Designing a nanobody against a DRTGG domain-containing protein

How does a binder cover a surface that is part oily and part charged? This site, on a DRTGG domain-containing protein from an Armatimonadota bacterium, mixes helices bearing nonpolar side chains and an arginine with loops bearing acidic groups. Burying nonpolar surface pays, but burying a polar group without a partner costs.

Target sequence: MRWSDLVAALDATEAVSAPDFEFENCAAADLLSDILGTDKEDFVILTGQASPQAIRTAIAVGALGMVVVRGKHLPAETIALAENHGVPLAVTRLRMFETCVTAGEHLWTSPSIKS

Starting nanobody: EVQLVESGGGLVQPGGSLRLSCAASGRISSIGIMGWYRQAPGKGRELVAGILTSDGITGYADSVKGRFTISRDNAKNTLYLQMNSLRPEDTAVYYCAFKEYEYRGGLRERYDYWGQGTLVTVSS

The two are predicted to dock like this:
């Protein structure tokens, strides 16, 4: 799935843009500790967290990008940290459930893969 | 360059406890993950627990939640894994790891550093 397709499907606003890329999975969590407990590759984070801590977590686990749900305001420090490390960052007005369903519909055109 | 040395492995009965230590030397970046991985005979290496070097957030594999605790002593640059309620399926070589990303010339590169491993055997 392409990042640009996800952003469009979620009607998201990019706070930090990047050249388009493909990804294979999502990690959805409001607790950053749950993301640290998974060993996924080539994934985008879906989270309700807008803090700089969320960006540092994304960097540490090698996430390809991050989408913040619920239209949350991104602090300037969060945006600056994502920009400095080249982490694609977008915000959607959708809530977590709708975001996961929309991403899954586009991500899993192949059967038997789940987020 | 980072060097990692594990210790504390051994033979323990089911239900027992062990504490693993990992001495780290060299430069540990402020944004990275220190963690424990394990490899059972004939299986791939799997994540057990990780800790974020910047914020101290911890995460655990589902199979060890509630039984294992990862911690870090920043002053000693040492990573710990407290393993309680051990089961035969926890038998593995346990590896300390540090993973980081470095920005170089417009590219984001991942670096993985591994210890030599310490054997944990859980058997009656």
């Amino acid at each position: 799935m392409r990042w640009s397709d996800l952003v469009a499907a979620l009607d998201a606003t990019e706070a930090v843009s990047a050249p388009d890329f493909e990804f294979e999975n999502c990690a959805a969590a409001d607790l950053l500790s749950d993301i640290l407990g998974t060993d996924k590759e080539d994934f985008v984070i879906l989270t309700g967290q807008a803090s700089p801590q969320a960006i540092r977590t994304a960097i540490a686990v090698g996430a390809l990008g991050m989408v913040v749900v619920r239209g949350k305001h991104l602090p300037a420090e969060t945006i600056a940290l994502a920009e400095n490390h080249g982490v694609p960052l977008a915000v959607t007005r959708l809530r977590m459930f709708e975001t996961c369903v929309t991403a899954g519909e586009h991500l899993w055109t192949s059967p038997s893969i789940k987020s | 360059e980072v060097q990692l040395v594990e210790s504390g492995g051994g033979l323990v009965q089911p239900g027992g406890s062990l504490r693993l230590s990992c001495a780290a030397s060299g430069r540990i970046s402020s944004i990275g993950i220190m963690g424990w991985y394990r490899q059972a005979p004939g299986k791939g290496r799997e994540l057990v627990a990780g800790i974020l070097t910047s914020d101290g957030i911890t995460g655990y594999a589902d199979s060890v939640k509630g039984r294992f605790t990862i911690s870090r002593d920043n002053a000693k640059n040492t990573l710990y894994l407290q393993m309680n309620s051990l089961r035969p399926e926890d038998t593995a070589v346990y590896y300390c790891a540090f993973k980081e990303y470095e920005y170089r010339g417009g590219l984001r590169e991942r670096y993985d550093y591994w210890g030599q491993g310490t054997l944990v055997t859980v058997s009656s």

All structures and effects on binding here are computed from a model of the interface, and none is measured. Numbering runs sequentially along each chain, without an antibody scheme. Edited residues belong to the binder, and their partners to the target. Each trial is compared with the baseline, the best design so far.

Trial 1. L52W enlarges a CDR2 leucine that rests against the target's Arg56 and Thr57. Carrying L52W, the binder is predicted to attach far less firmly. The model cannot place the variant reliably, so its contacts are unknown. The indole is probably too bulky for this spot beside the helix.

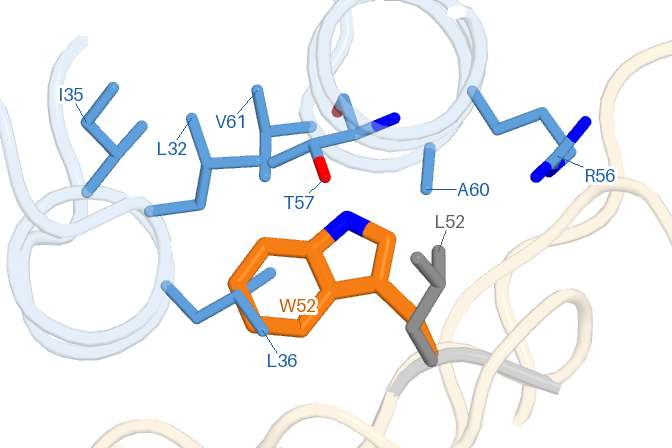
L52W laid onto the earlier pose near Leu36, Arg56 and Thr57, with the old side chain gray, the new one orange and target residues blue. Dashes in these pictures mark polar contacts in a single prediction; some don't hold up in repeat predictions, and the text doesn't count them.

Trial 2. G32A/R108D changes a CDR1 glycine that grazes the target's Ala60 and a CDR3 arginine hydrogen-bonded to the Ala63 backbone. Predicted binding goes down. Ala32 still only grazes Ala60, Asp108 finds no lasting partner, and the binder's Leu52 leaves Thr57. Aspartate cannot donate arginine's hydrogen bond, a plausible cause, though either edit could contribute.

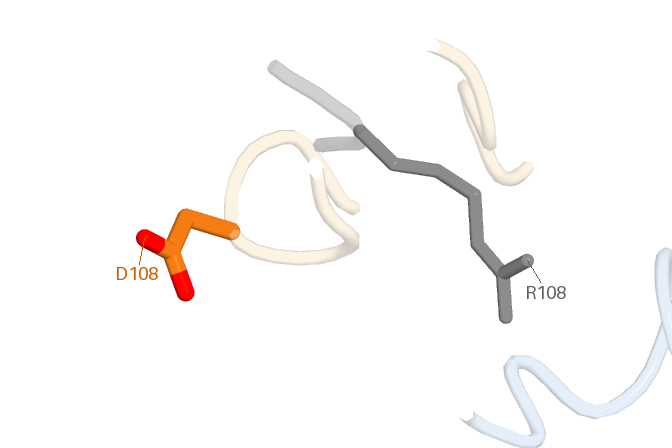
R108D, with the old binder laid onto the new pose and no target residue close enough to draw.

Trial 3. R108Y alone replaces that arginine bonded to Ala63. Computed binding deteriorates versus the baseline. Tyr108 makes no stable contact, although the binder's Lys65 gains a salt bridge with the target's Asp34. A rigid ring apparently cannot stand in for a long, flexible hydrogen-bond donor.

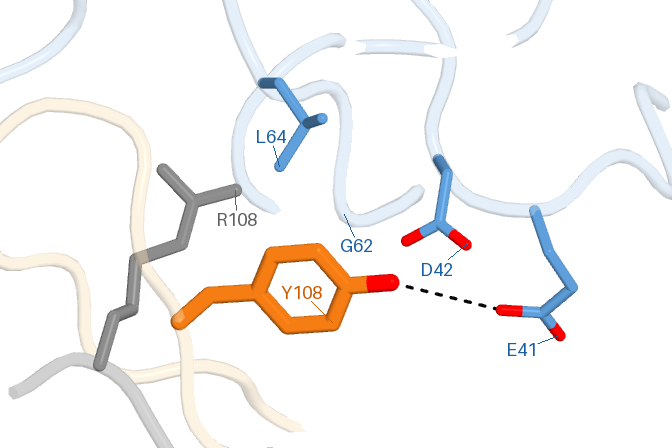
R108Y near Glu41, Asp42, Gly62 and Leu64, with the old binder laid onto the new pose.

Trial 4. D55N/R110Q neutralizes two charges. Asp55 in CDR2 touches the target's Gln53 and forms a salt bridge with Arg56, while Arg110 in CDR3 pairs with Glu41. Next to the baseline, this variant is predicted to bind far worse. No dependable pose emerges. Removing both ion pairs may be the cause, but their shares cannot be separated.

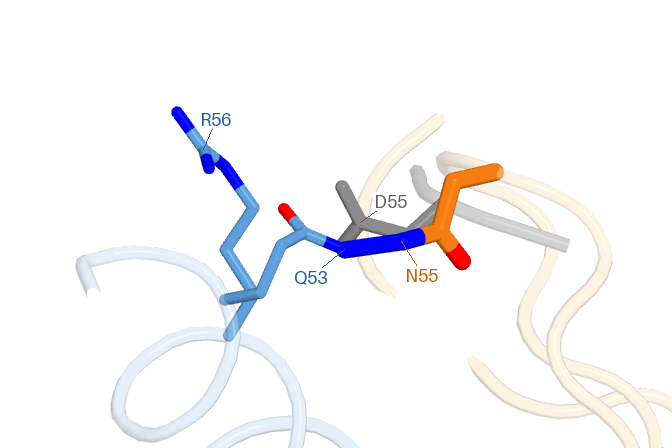
D55N beside Gln53 and Arg56.

Trial 5. I31P/D55E changes a CDR1 isoleucine lying against the target's Arg56, Ile59 and His85, and lengthens the aspartate paired with Arg56. These edits disfavor binding in the model. Glu55 keeps the salt bridge, but Pro31 reaches only Ile59. The binder's Tyr103 gains contact with Val87. Reduced packing at position 31 is the likelier cost.

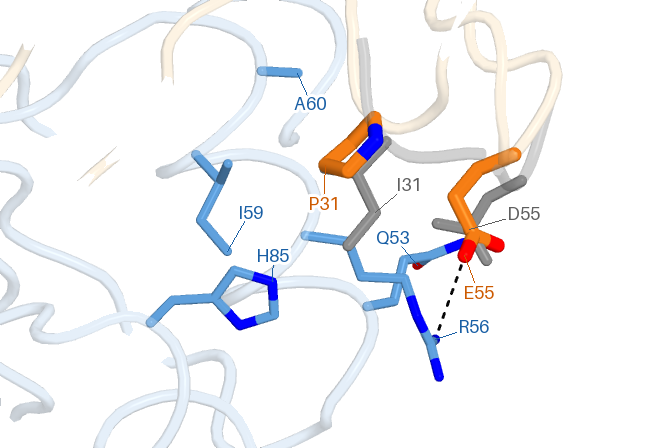
I31P/D55E among Gln53, Arg56, Ile59 and His85.

Trial 6. D55E/R110P alters the residues that form salt bridges with the target's Arg56 and Glu41. In this model, the binder appears no better or worse at binding, and the baseline stays. Glu55 preserves aspartate's contacts, while Pro110 has no steady partner. The Glu41 bridge therefore seems dispensable here, which points toward position 55 in trial 4.

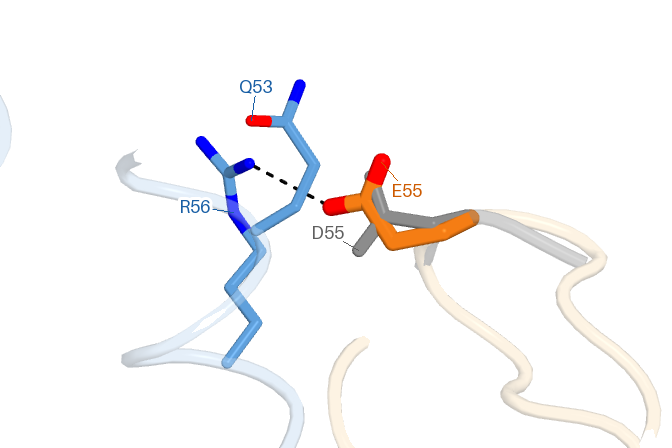
D55E beside Gln53 and Arg56.

Trial 7. L107K/D112E changes two CDR3 residues with no sustained target contact. Carrying both edits, the binder is expected to attach more firmly, and this becomes the baseline. Neither new side chain engages the target. The bridge between binder Lys65 and target Asp34 appears, but it also accompanied the loss in trial 3, so the contacts leave this gain unexplained.

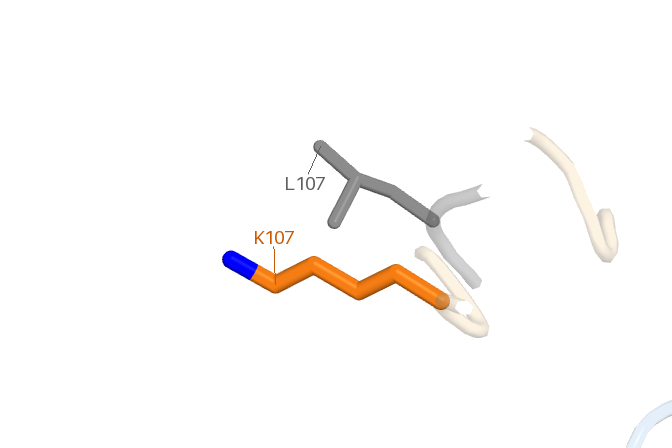
L107K, with no target residue close enough to draw.

Trial 8. I33V trims a CDR1 isoleucine that sits against the target's Leu36 and Ala60. Predicted binding stays about where it was, and the edit is not kept. Val33 retains both partners, suggesting that a slightly smaller branched hydrocarbon serves as well.

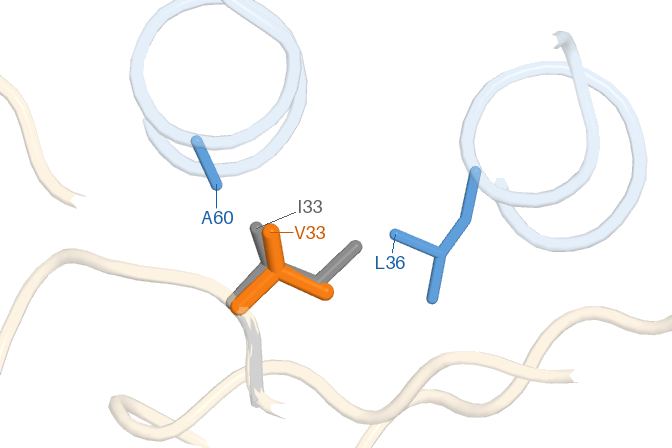
I33V beside Leu36 and Ala60.

Trial 9. D55V/R108K replaces the aspartate paired with the target's Arg56 and the arginine that now touches His85 and bonds to the backbones of Ala63, Leu64 and Gly86. Modelled binding deteriorates sharply. The pose is too uncertain to read. Valine cannot form a salt bridge and lysine offers fewer hydrogen-bond donors, so either could be responsible.

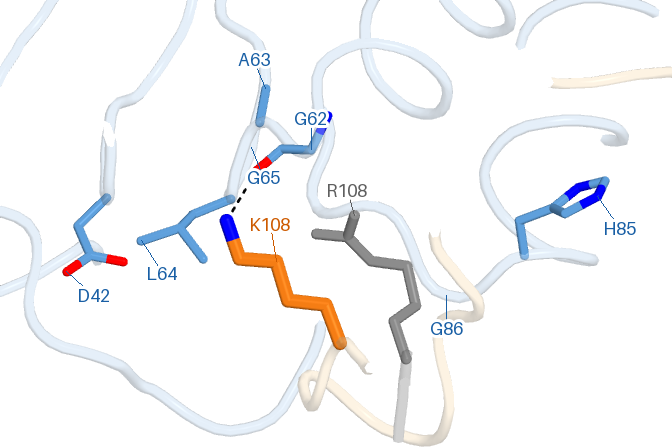
R108K near Ala63, Leu64, His85 and Gly86.

Trial 10. I57Q/R108S changes a CDR2 isoleucine in contact with the target's Leu32 and Leu36, and shortens the arginine bonded to the backbone around Ala63. Next to the baseline, the variant is predicted to bind worse. Gln57 hydrogen-bonds to the Leu32 backbone, Ser108 only brushes Gly62 and Leu64, and the binder shifts, losing its Asp55 salt bridge. Serine's short reach may be to blame, though it is not tested alone.

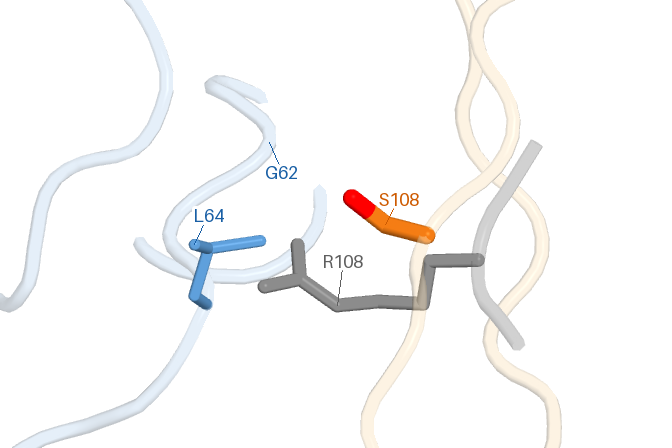
R108S near Gly62 and Leu64, with the old binder laid onto the new pose.

Trial 11. I31L/I57N replaces two isoleucines, the first touching the target's Arg56 and Ile59, the second Leu32 and Leu36. Together the edits favor binding in the model and are carried forward. Leu31 meets Arg56 and His85, and Asn57 stays against Leu36. The binder's Ser54 and Asp55 now hydrogen-bond to Gln53, while the Arg56 salt bridge disappears. These new bonds may outweigh that loss, but neither edit can be credited alone.

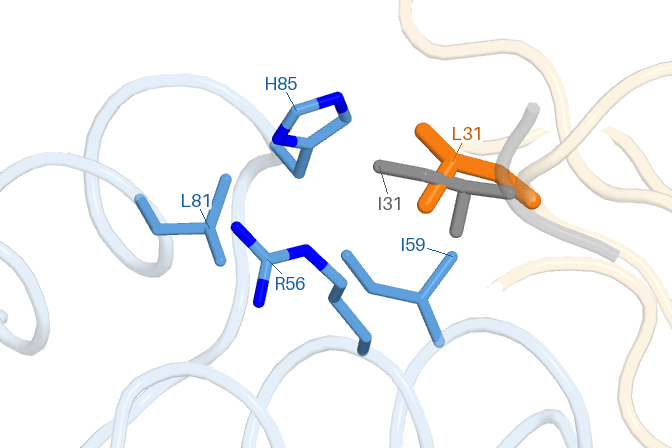
I31L among Arg56, Ile59, Leu81 and His85.

Trial 12. Y101F/R110F changes a CDR3 tyrosine lying along the target's Ile59 through Gly62, and the arginine paired with Glu41. In this model, the binder appears far worse at binding. Phe101 touches only Gly62, Phe110 has no stable partner, and the pose shifts, pulling the binder's framework Leu47 off Gly37 and Asp39. Since trial 6 tolerated losing the Glu41 bridge, poor accommodation of one or both rings seems likelier than lost charge alone.

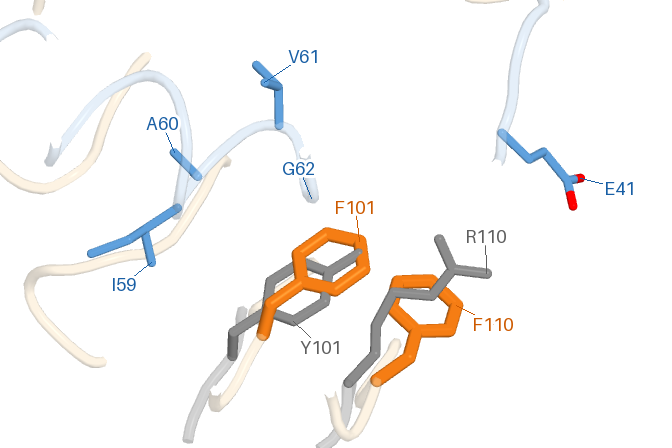
Y101F/R110F near Glu41 and Ile59 through Gly62.

Trial 13. Y101T shrinks the same tyrosine along Ile59 through Gly62. Carrying Y101T, the binder is predicted to attach more firmly, making this the baseline. Thr101 touches Ile59 and Gly62 and hydrogen-bonds to the Ile59 backbone. The binder's Tyr103 leaves Asn84 for Ile59 and Val87, and bonds to the Ala63 backbone in place of Arg108. A small hydroxyl-bearing residue probably satisfies the helix end while making room for Tyr103.

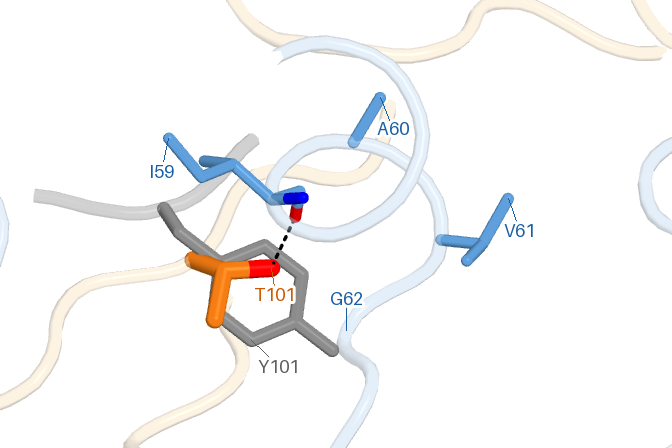
Y101T beside Ile59, Ala60, Val61 and Gly62.

Trial 14. L31N puts an amide where leucine contacts the target's Arg56 and His85. Predicted binding falls steeply. Asn31 merely skims Ile59, Ala60 and His85, and the binder's Ser54 loses its hydrogen bond to Gln53. Together with the proline variant, this suggests that position 31 needs a sizeable aliphatic side chain.

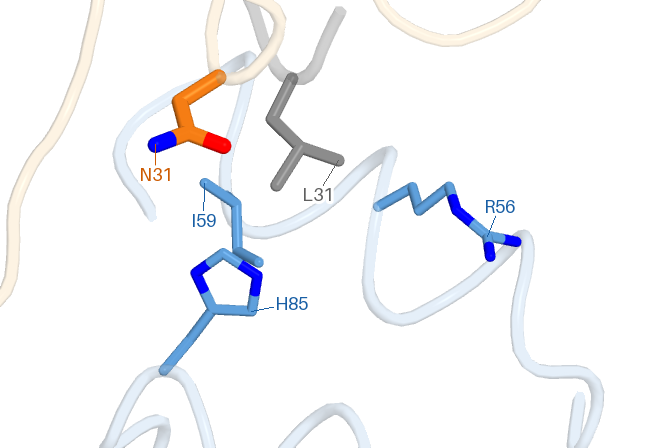
L31N near Arg56, Ile59 and His85.

Trial 15. I33T/G106I changes the isoleucine against the target's Ala60 and a CDR3 glycine that just reaches Pro19. Computed binding deteriorates greatly. Thr33 keeps Ala60 and Ile106 settles against Pro19, but the binder's Leu31 leaves His85 and its Leu47 loses a backbone hydrogen bond to Asp39. A hydroxyl in a nonpolar spot could be costly, as could reduced loop flexibility.

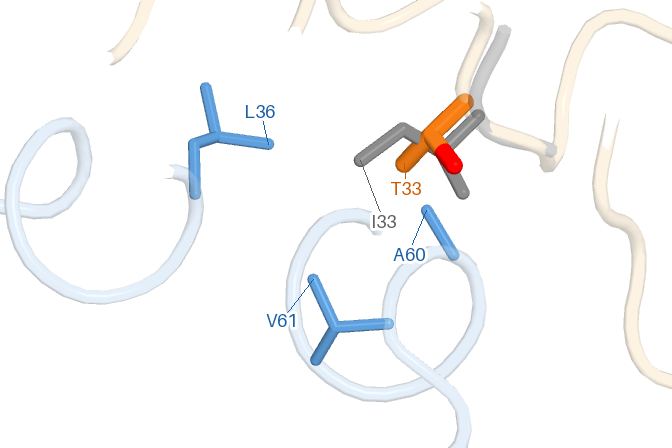
I33T near Leu36, Ala60 and Val61.

Trial 16. R108Y now replaces an arginine that forms a salt bridge with the target's Asp42, bonds to the Gly62 backbone and lies against Leu64. Next to the baseline, the variant is expected to bind far worse. Tyr108 touches only His85, and the binder's Leu31, Thr101 and Tyr103 each lose packing. The penalty exceeds that in trial 3, perhaps because arginine now does more.

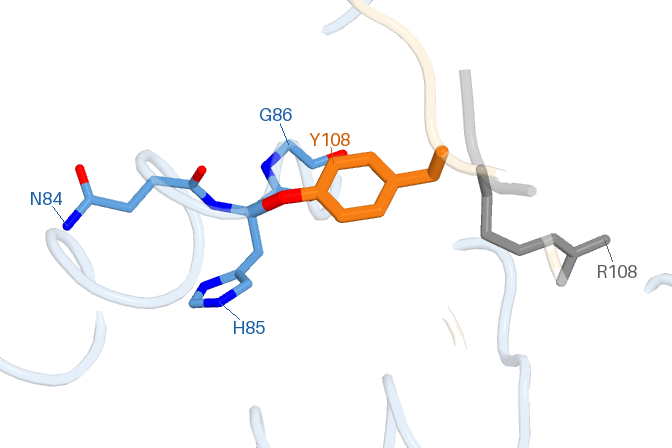
R108Y near Asn84, His85 and Gly86, with the old binder laid onto the new pose.

Trial 17. N57S/R108K shortens the asparagine against the target's Leu36 and swaps the arginine engaging Asp42, Gly62 and Leu64. The pair disfavors binding in the model. Lys108 keeps all of arginine's partners, while Ser57 scarcely reaches Leu36. Weaker packing at position 57 is the visible change, though lysine may also contribute.

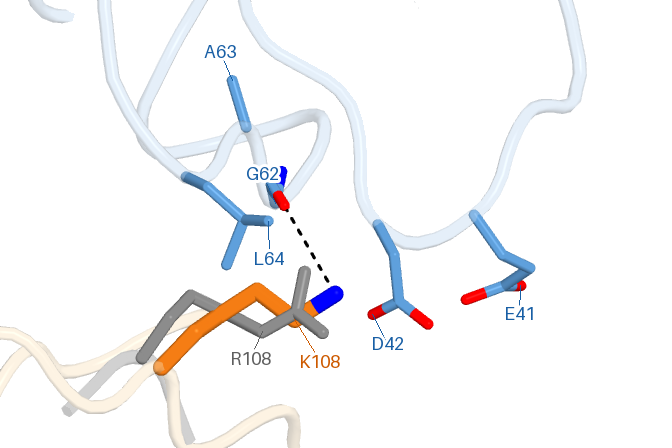
R108K near Asp42, Gly62 and Leu64.

The best design comes from trial 13 and carries I31L/I57N/Y101T/L107K/D112E. It is predicted to bind far better than the start, with a confidently modelled interface.

Final nanobody: EVQLVESGGGLVQPGGSLRLSCAASGRISSLGIMGWYRQAPGKGRELVAGILTSDGNTGYADSVKGRFTISRDNAKNTLYLQMNSLRPEDTAVYYCAFKETEYRGGKRERYEYWGQGTLVTVSS

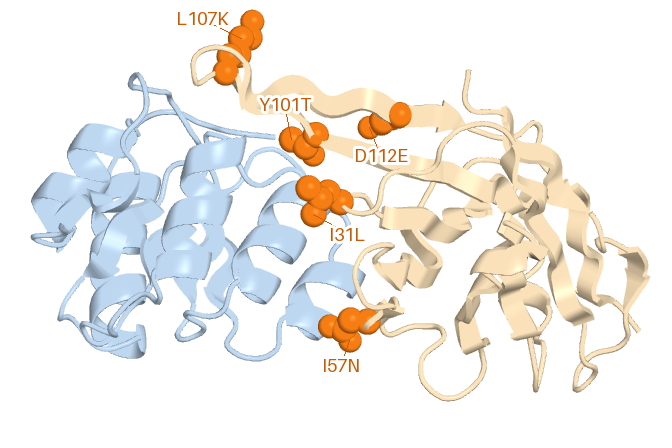
The final complex, with the target pale blue, the binder pale orange and side chains that differ from the start as orange spheres.

Along this target's helices, the predictions favor fitted aliphatic side chains: leucine at binder position 31 against Arg56 and His85, isoleucine or valine at 33 against Ala60, and leucine at 52 against Leu36 and Thr57. Position 57 seems to need enough length to reach Leu36, and asparagine suffices. The binder's Ser54 and Asp55 supply hydrogen bonds to Gln53, and its framework Leu47 holds Gly37 and Asp39.

In CDR3, the predictions favor partners for the target's exposed backbone: a small threonine at 101, tyrosine at 103, and arginine at 108, which also pairs with Asp42. The binder's Arg110 ends up bonded to the Ala60 and Val61 backbones, while its Glu112 sits near the like-charged Glu41, a possible liability.

The predictions argue against tryptophan at 52, asparagine at 31 and tyrosine at 108. Every variant that replaces Arg108 or removes the charge at 55 is predicted to bind worse, though most carry a second edit that may share the blame.